A nanobody against an ArsD family protein from Finegoldia

The target was an arsenic metallochaperone of the ArsD family from Finegoldia, possibly a single domain of the full protein. The site was a largely helical surface with adjoining loops, and the binder was a nanobody of 122 residues.

Target sequence: MKMMIFENKVDENNLFENEMDNRNSVMLSFFLQKLRTKKIVVDRFKLNKNPEMFEQHGITQRIDDGMKLPITIVDGKIVLSGRYPKSYEILDFLHIDRNIFNQAYVNDKRKF

Starting nanobody: QVQLVESGGGLVQAGASLRLSCAASGSISISDSIEVGWYRQAPGKQRELVAAIEAEDVLINYADSVKGRFTISRDRAKNMVYLQMNSLKPEDTAVYYCNFKYVRGGRIEESWGQGTQVTVSS

Modelled complex:
């Protein structure tokens, strides 16, 4: 199962523009880092850095047709558009138990 | 900017319970954090994660050594984070620190309290 997130450019030098998207992008990075400790990888593509990936996955056409970024794809199917997924939505889209981190008696060998 | 003040530490016997509190104040509240947590540092050891809870209260992580005995919680209205510590062991002896993670200027920043001592005698 493979998740891809296609995103707008985030301009860290322009703090008053796209401020909510900048925060959401950082929050996504923080959560994806936790997922990486569980050997779960989510690919991210930015419009200004990966234009060829947008074309290859049909995202350019979807944007031209009015779909809003960010766009989340799981196994080639769009599951979310127009906003970043929340941490629990990422788990749900990937069919991962929400208890992967949230268990009082689970032997979780990874620290944070 | 956030200021964190821990309380509730003390000297207790093995098997006892303690409840730690962390009061957060300043321009950034618990509701604006991406994660809050408790860390501890025993003499001669590195600081380690005890428990952390993410912004939406859905994802909670515990150290293996405390699972089933400790519970992290928070009260957003009171700007408080708690650690309920049950069945305390001498190995839990440490200074306990509250930690706040938040986004500032496009990056993750964190604040720490000054710590509260927990000592568990056999």
């Amino acid at each position: 199962m493979k998740m891809m997130i296609f995103e707008n450019k985030v301009d860290e030098n322009n703090l008053f523009e796209n401020e909510m998207d900048n925060r959401n992008s950082v929050m996504l990075s923080f959560f994806l880092q936790k997922l990486r400790t569980k050997k779960i990888v989510v690919d991210r593509f930015k419009l200004n850095k990966n234009p060829e990936m947008f074309e290859q996955h049909g995202i350019t056409q979807r944007i031209d047709d009015g779909m809003k970024l960010p766009i989340t794809i799981v196994d080639g199917k769009i599951v979310l558009s127009g906003r970043y997924p929340k941490s629990y939505e990422i788990l749900d889209f990937l069919h991962i138990d929400r208890n992967i981190f949230n268990q009082a008696y689970v032997n979780d060998k990874r620290k944070f | 900017q956030v200021q964190l003040v821990e309380s509730g530490g003390g000297l207790v016997q093995a098997g006892a319970s303690l409840r730690l509190s962390c009061a957060a104040s300043g321009s950034i509240s618990i509701s604006d954090s991406i994660e809050v947590g408790w860390y501890r540092q025993a003499p001669g050891k590195q600081r380690e994660l005890v428990a952390a809870i993410e912004a939406e209260d859905v994802l909670i992580n515990y150290a293996d050594s405390v699972k089933g005995r400790f519970t992290i919680s928070r009260d957003r209205a009171k700007n408080m984070v708690y650690l309920q510590m049950n069945s305390l062991k001498p190995e839990d002896t440490a200074v306990y620190y509250c930690n706040f993670k938040y986004v500032r200027g496009g990056r993750i920043e964190e604040s720490w309290g000054q710590g509260t001592q927990v000592t568990v005698s056999s």

Residues are numbered sequentially along each chain, without an antibody numbering scheme. At the start, the nanobody's CDR1 and CDR3 loops lay against the target helix bearing Arg23, Val26, Met27, Phe30 and Lys34, while CDR2 reached Phe31 and a region running from Lys86 to Asn102. All structures were predicted, and every change in binding reflects a model's score for the interface, with nothing measured.

The first mutant carried S33V in CDR1, where the binder's Ser33 had no steady contact with the target. It ranked about level with the starting design, which remained the running best. Val33 only grazed the target's Met27. In a shifted pose the binder's Asp32 gained a salt bridge to Arg23, without any net benefit.

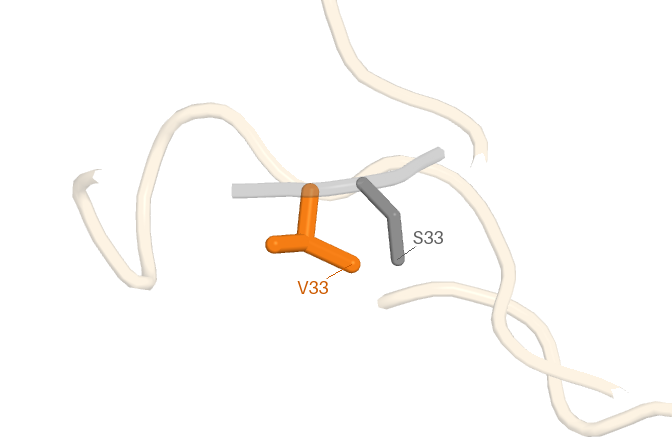
S33V is shown with the old side chain in gray and the new in orange, with no target residue, blue in these close-ups, near enough to be drawn. Here and below, any dashes link polar atoms that lie close in one sampled model; the description keeps to bonds found in a majority of the models.

V58I and I60T were made together in CDR2. Val58 had rested on the target's Tyr88, Ile60 had rested on Asn102, and both had hydrogen-bonded to Asn102 through their backbones. The mutant was superior by the score and became the running best. The pose shifted, Ile58 reached Arg98 as well as Tyr88, and Thr60 hydrogen-bonded to Asn102. The binder's Leu59 left Phe101 but gained Ser87, Tyr88 and Arg98. A hydroxyl beside an amide and a larger aliphatic group beside a ring may both have helped.

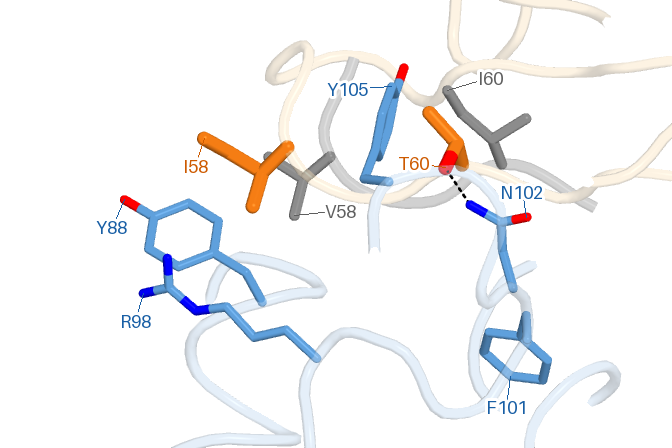
V58I and I60T are shown with target Tyr88, Arg98, Phe101, Asn102 and Tyr105.

Next came L59E and V103P. Leu59 had sat among the target's Phe31, Ser87, Tyr88, Leu91 and Arg98, and Val103 of CDR3 had touched Arg23 and Val26. The pair was computed to be strongly unfavorable, and no reliable complex emerged. A carboxylate in a mostly nonpolar pocket is costly, and proline restricts the backbone, so either could have been responsible.

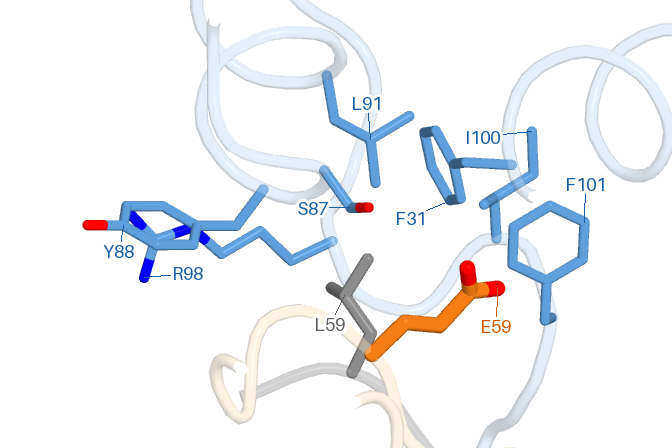
L59E is shown with target Phe31, Ser87, Tyr88, Leu91 and Arg98.

I108V shortened a CDR3 residue that had lain against the target's Val26 and Phe30. This mutant ranked higher and was carried forward. Val108 kept Phe30 and gave up Val26. Isoleucine may have fitted awkwardly beside the helix, although the contacts alone did not account for the gain.

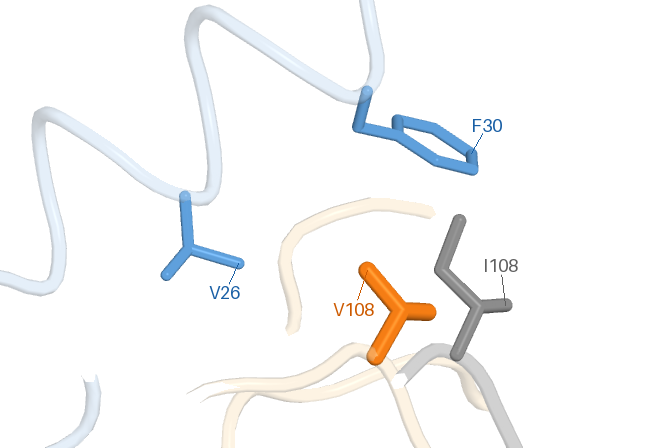
I108V is shown with target Val26 and Phe30.

E56D altered a CDR2 glutamate that had leaned on the target's Lys86 and Tyr88 and formed a salt bridge with the lysine. The mutant was expected to be a weaker binder and was set aside. Asp56 stayed on Tyr88 and hydrogen-bonded to its backbone, but lost Lys86, presumably because it was a methylene too short. A new salt bridge from the binder's Glu54 to Lys34 did not compensate.

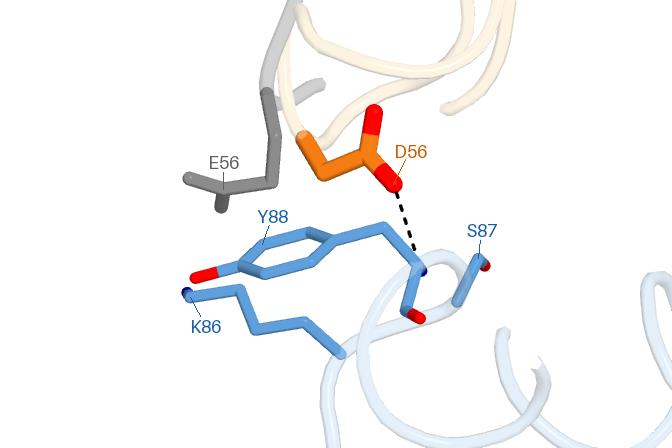
E56D is shown with target Lys86, Ser87 and Tyr88.

E54D was then combined with L59I. Glu54 had only brushed the target's Ser87, while Leu59 occupied the pocket of Phe31, Ser87, Tyr88, Leu91 and Arg98. The combination was computed to be favorable, and both substitutions entered the running best. Asp54 remained marginal, whereas Ile59 exchanged Arg98 for Phe101. Aromatic surroundings plausibly suited an aliphatic side chain better, but neither substitution was tested alone.

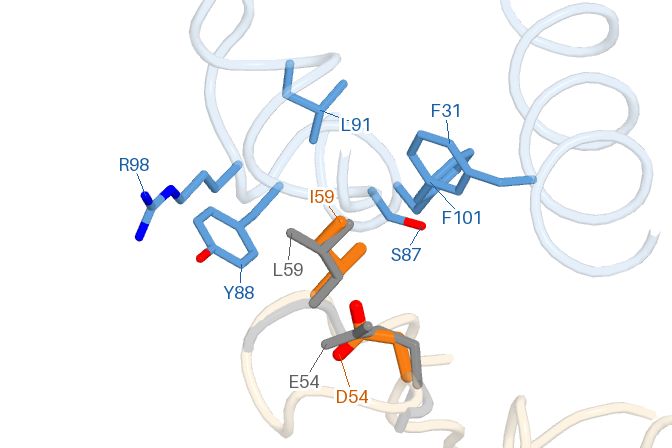
L59I and E54D are shown with target Phe31, Ser87, Tyr88, Leu91, Arg98 and Phe101.

T60I and G106Y followed. Thr60 had hydrogen-bonded to the target's Asn102, and Gly106 of CDR3 had just reached Val26. The mutant ranked far lower. Tyr106 found a new patch of Val10, Glu12, Leu15 and Asn22, but the pose moved, Ile60 lost the hydrogen bonds, and the binder's Glu56 and Ile59 both left Tyr88. The added surface seemed to come at the expense of the CDR2 contacts.

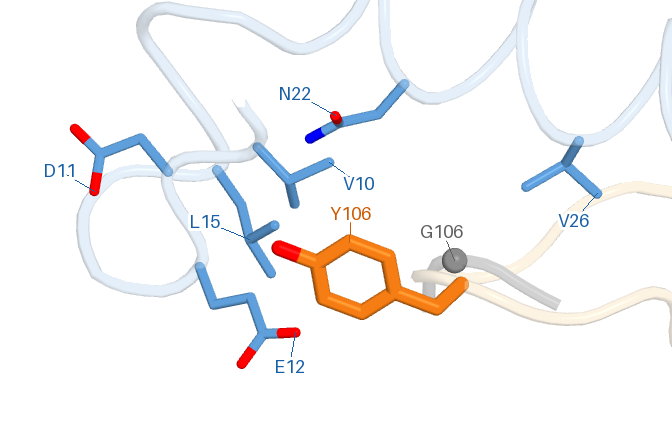
G106Y is shown with target Val10, Glu12, Leu15, Asn22 and Val26.

I59L and V108I restored two starting residues. Ile59 had filled the pocket that included the target's Phe101, and Val108 had touched Phe30. The result was inferior by the score. Leu59 again traded Phe101 for Arg98, and Ile108 regained Val26. This agreed with the earlier preference for valine at 108, and left the share of position 59 uncertain.

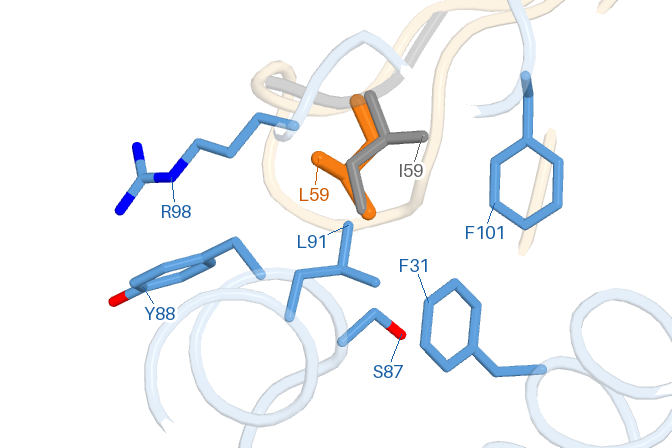
I59L is shown with target Phe31, Tyr88, Leu91, Arg98 and Phe101.

I34L exchanged one isomer for another in CDR1, where Ile34 had lain across the target's Met27 and Phe30. A much weaker binder was predicted. Leu34 kept both partners, but the pose changed: the binder's Glu56 lost its Lys86 salt bridge and its Tyr88 contact and turned to Ser87, which Ile59 left. The different branching may have tilted the nanobody enough to disturb CDR2.

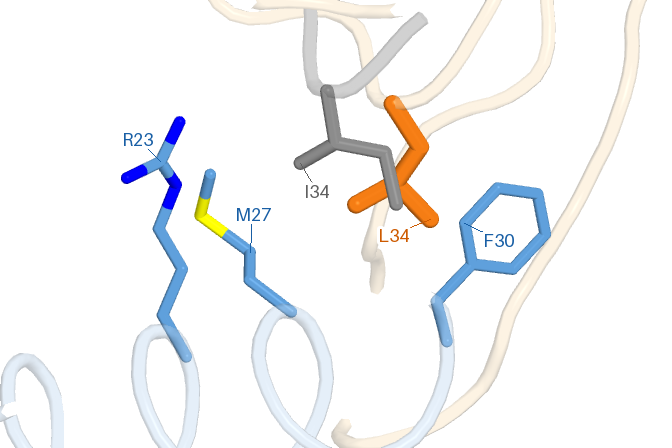
I34L is shown with target Arg23, Met27 and Phe30.

I34L was also tried with I59L, replacing the isoleucines on the target's Met27 and Phe30 and in the pocket beside Phe101. This mutant ranked lower than the running best, though by less than I34L alone. The pose held, Leu34 kept the same partners, and Leu59 took Arg98 in place of Phe101. The two positions appeared to be coupled, since the second leucine softened the effect of the first.

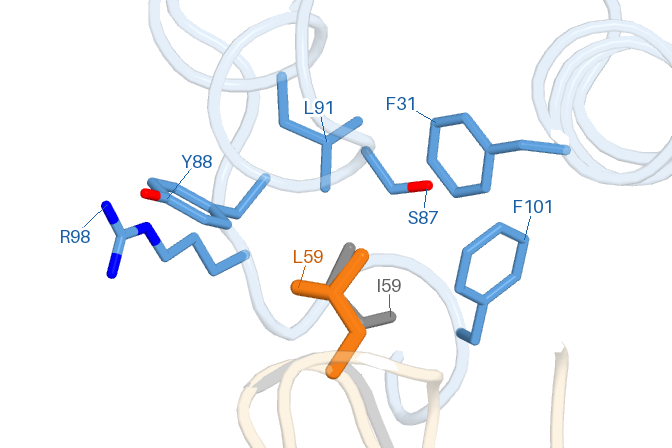
I59L is shown with target Phe31, Ser87, Tyr88, Leu91, Arg98 and Phe101.

V108L enlarged the binder's valine on the target's Phe30. It was essentially neutral by the score, and valine was retained. Leu108 touched Phe30 without reaching Val26, just as valine had. Since leucine and isoleucine are the same size, the earlier disadvantage of isoleucine probably lay in its shape.

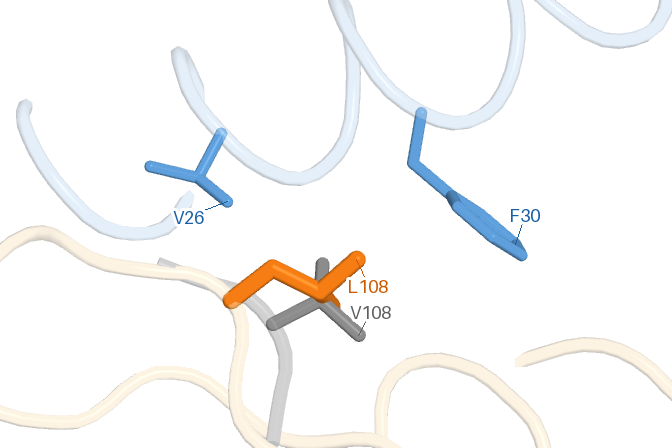
V108L is shown with target Val26 and Phe30.

E35L and N61Y replaced two polar binder residues. Glu35 had touched the target's Phe30 and formed a salt bridge with Lys34, and Asn61 had rested on Phe101. The mutant was far inferior by the score, and its position on the target could not be predicted with confidence. Leucine could not pair with the lysine, and tyrosine may have crowded Phe101, but the two effects could not be separated.

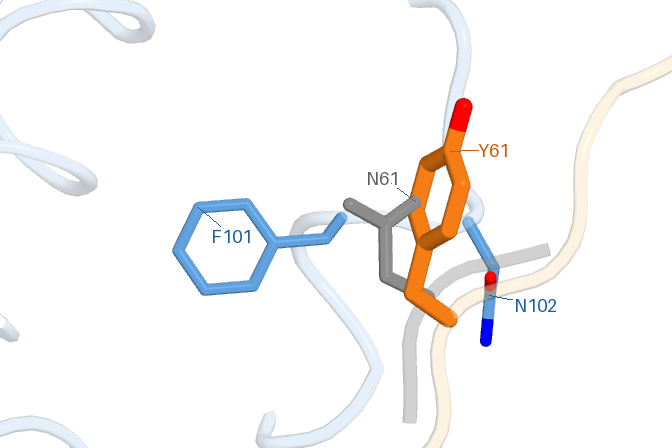
N61Y is shown with target Phe101 and Asn102.

S33A removed the hydroxyl from the binder's Ser33, which by now lightly touched the target's Arg23. The substitution was computed to be highly unfavorable and yielded no dependable pose. So slight a contact did not explain this. Serine may have supported the shape of CDR1, although valine had been tolerated in the starting design.

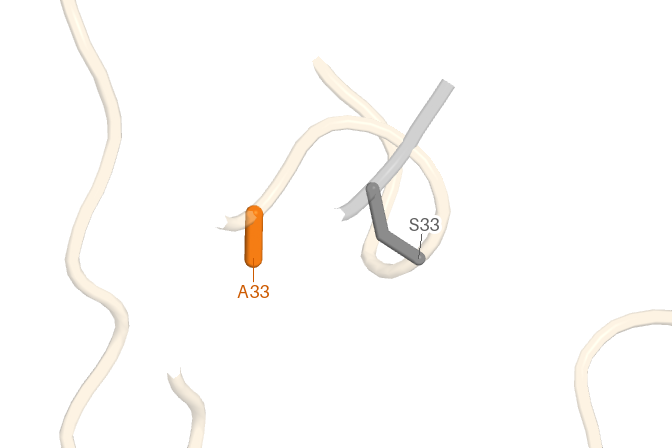
S33A is shown with no target residue close enough to be drawn.

I58V and T60I returned both positions to their starting residues. Ile58 had touched the target's Tyr88 and Arg98, and Thr60 had bonded to Asn102. The mutant ranked much lower. Val58 kept both partners, but in the altered pose Ile60 moved to Tyr105 and the binder's Glu56 lost its salt bridge to Lys86. Loss of the threonine's polar anchor was a plausible cause, though position 58 had changed too.

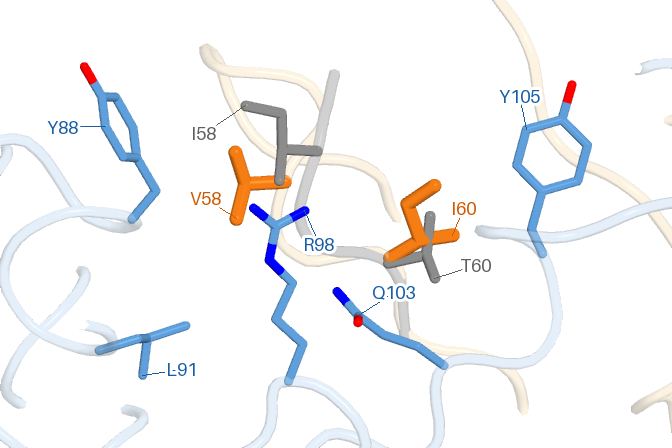
T60I and I58V are shown with target Tyr88, Leu91, Arg98, Gln103 and Tyr105.

V103L and G105R enlarged two CDR3 residues. Val103 had lain on the target's Arg23 and Val26, while Gly105 had no lasting contact. The mutant was expected to be a far weaker binder, and no convincing complex was found. Leucine may have been too bulky, or arginine may have strained the loop or been repelled by Arg23.

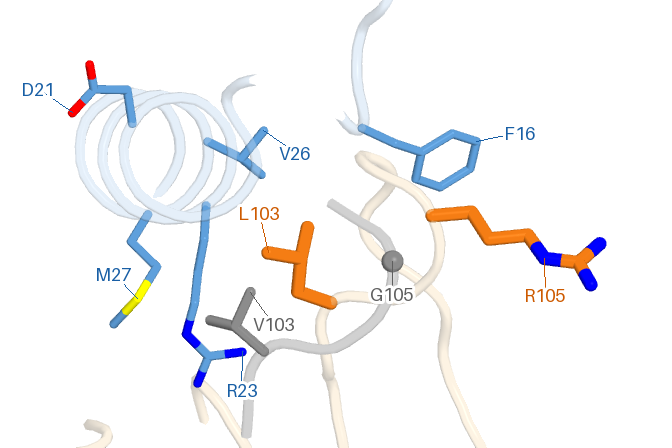
V103L and G105R are shown with target Phe16, Asp21, Arg23, Val26 and Met27.

I58G removed the binder side chain that had covered the target's Tyr88 and Arg98. It ranked far below the running best, with no trustworthy pose. Glycine offered no nonpolar side chain to the ring and probably loosened CDR2 as well.

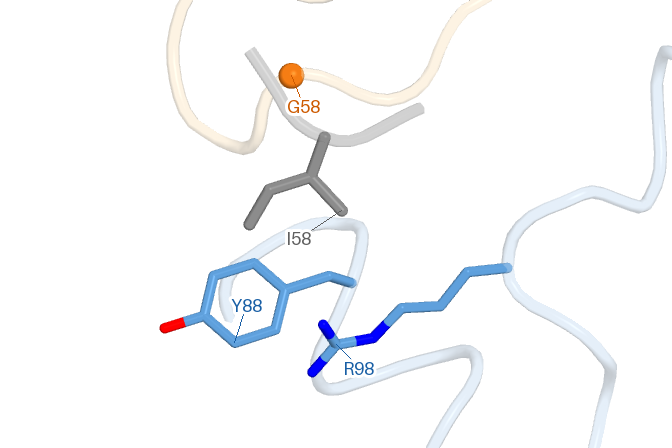
I58G is shown with target Tyr88 and Arg98.

S33Y put an aromatic ring in place of the binder serine that skimmed the target's Arg23. This was greatly inferior by the score. Tyr33 scarcely reached Met27, and in a displaced pose the binder's Asp32 exchanged its backbone hydrogen bond to Arg23 for a salt bridge. Valine at 33 had produced that salt bridge too, without a penalty, so the contacts gave no clear reason for the loss.

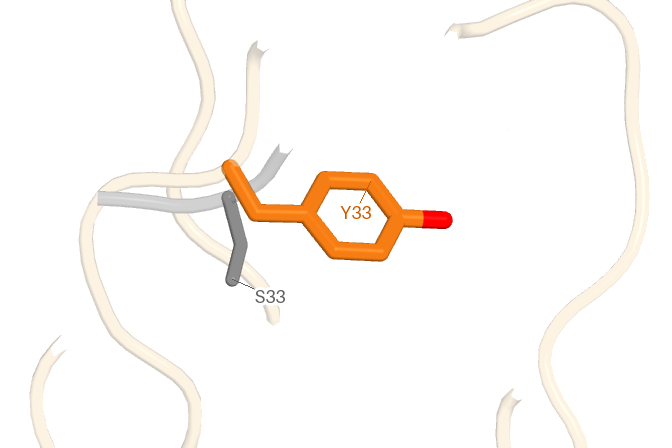
S33Y is shown with no target residue near enough to be drawn.

E35M and V103K changed the binder glutamate that touched the target's Phe30 and paired with Lys34, and the valine on Arg23 and Val26. The pair was computed to be very unfavorable, and the binder's placement was uncertain. Methionine could not form the salt bridge, and lysine brought positive charge toward Arg23; either might have sufficed.

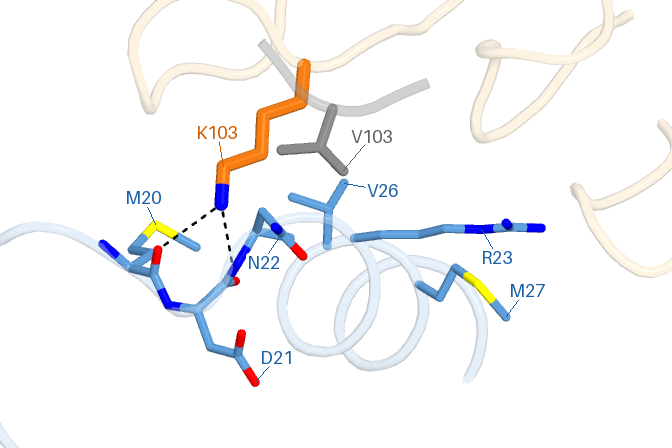
V103K is shown with target Asp21, Asn22, Arg23, Val26 and Met27.

S33E was paired with V108Y. Ser33 had been at the fringe of the target's Arg23, and Val108 on Phe30. The mutant ranked far lower. The pose shifted, leaving Glu33 in faint contact with Met27 and Tyr108 with Val26, away from Phe30. The binder's Asp32 again swapped its backbone bond to Arg23 for a salt bridge, and Glu56 lost packing against Lys86. Tyrosine may have been too large, though position 33 was itself sensitive.

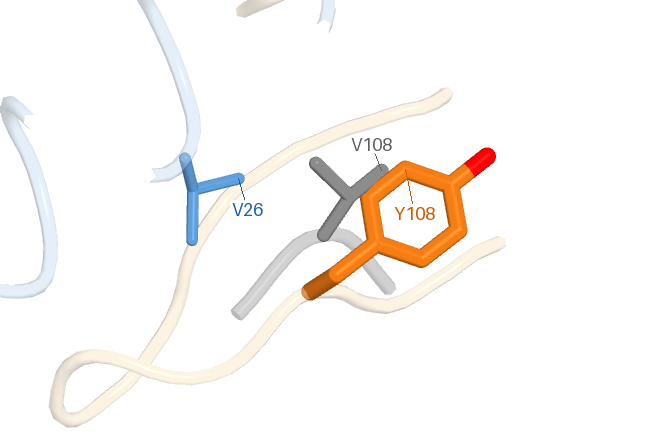
V108Y is shown with target Val26.

The best design overall carried E54D, V58I, L59I, I60T and I108V. It ranked far higher than the starting nanobody, and its interface was predicted with confidence.

Final nanobody: QVQLVESGGGLVQAGASLRLSCAASGSISISDSIEVGWYRQAPGKQRELVAAIDAEDIITNYADSVKGRFTISRDRAKNMVYLQMNSLKPEDTAVYYCNFKYVRGGRVEESWGQGTQVTVSS

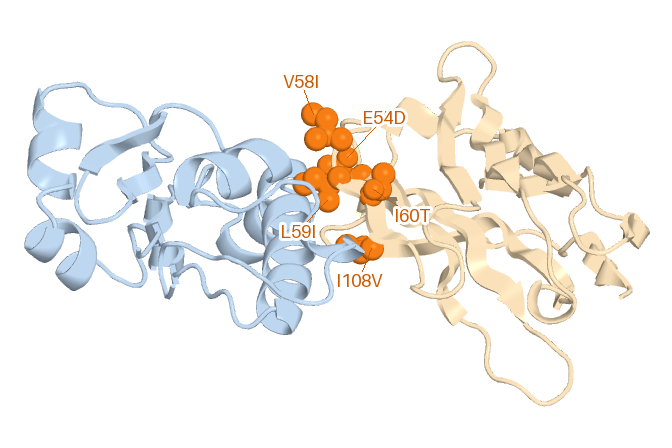
The final complex is shown with the target in pale blue, the binder in pale orange and the side chains that differ from the start as orange spheres.

The predictions favored compact aliphatic side chains on two nonpolar patches of the target. Around Val26, Met27 and Phe30, these were the binder's Ile34, Val103 and either valine or leucine at 108. On the other patch, Ile58 covered Tyr88 and Arg98, and Ile59 sat among Phe31, Tyr88, Leu91 and Phe101. Polar partners bordered them: Glu35 for the target's Lys34, a full-length Glu56 for Lys86, the Asp32 backbone for Arg23, and Thr60 for Asn102, supported by the framework's Tyr62 and Lys67. Support for positions 35, 59, 60 and 103 came only from paired substitutions.

The predictions argued against leucine at 34, aspartate at 56, glycine at 58, and alanine or tyrosine in place of Ser33. Less directly, they disfavored charge at 59 or 103, loss of the acid at 35, and bulky additions to CDR3. They favored keeping both patches engaged in one pose over gaining new contacts elsewhere.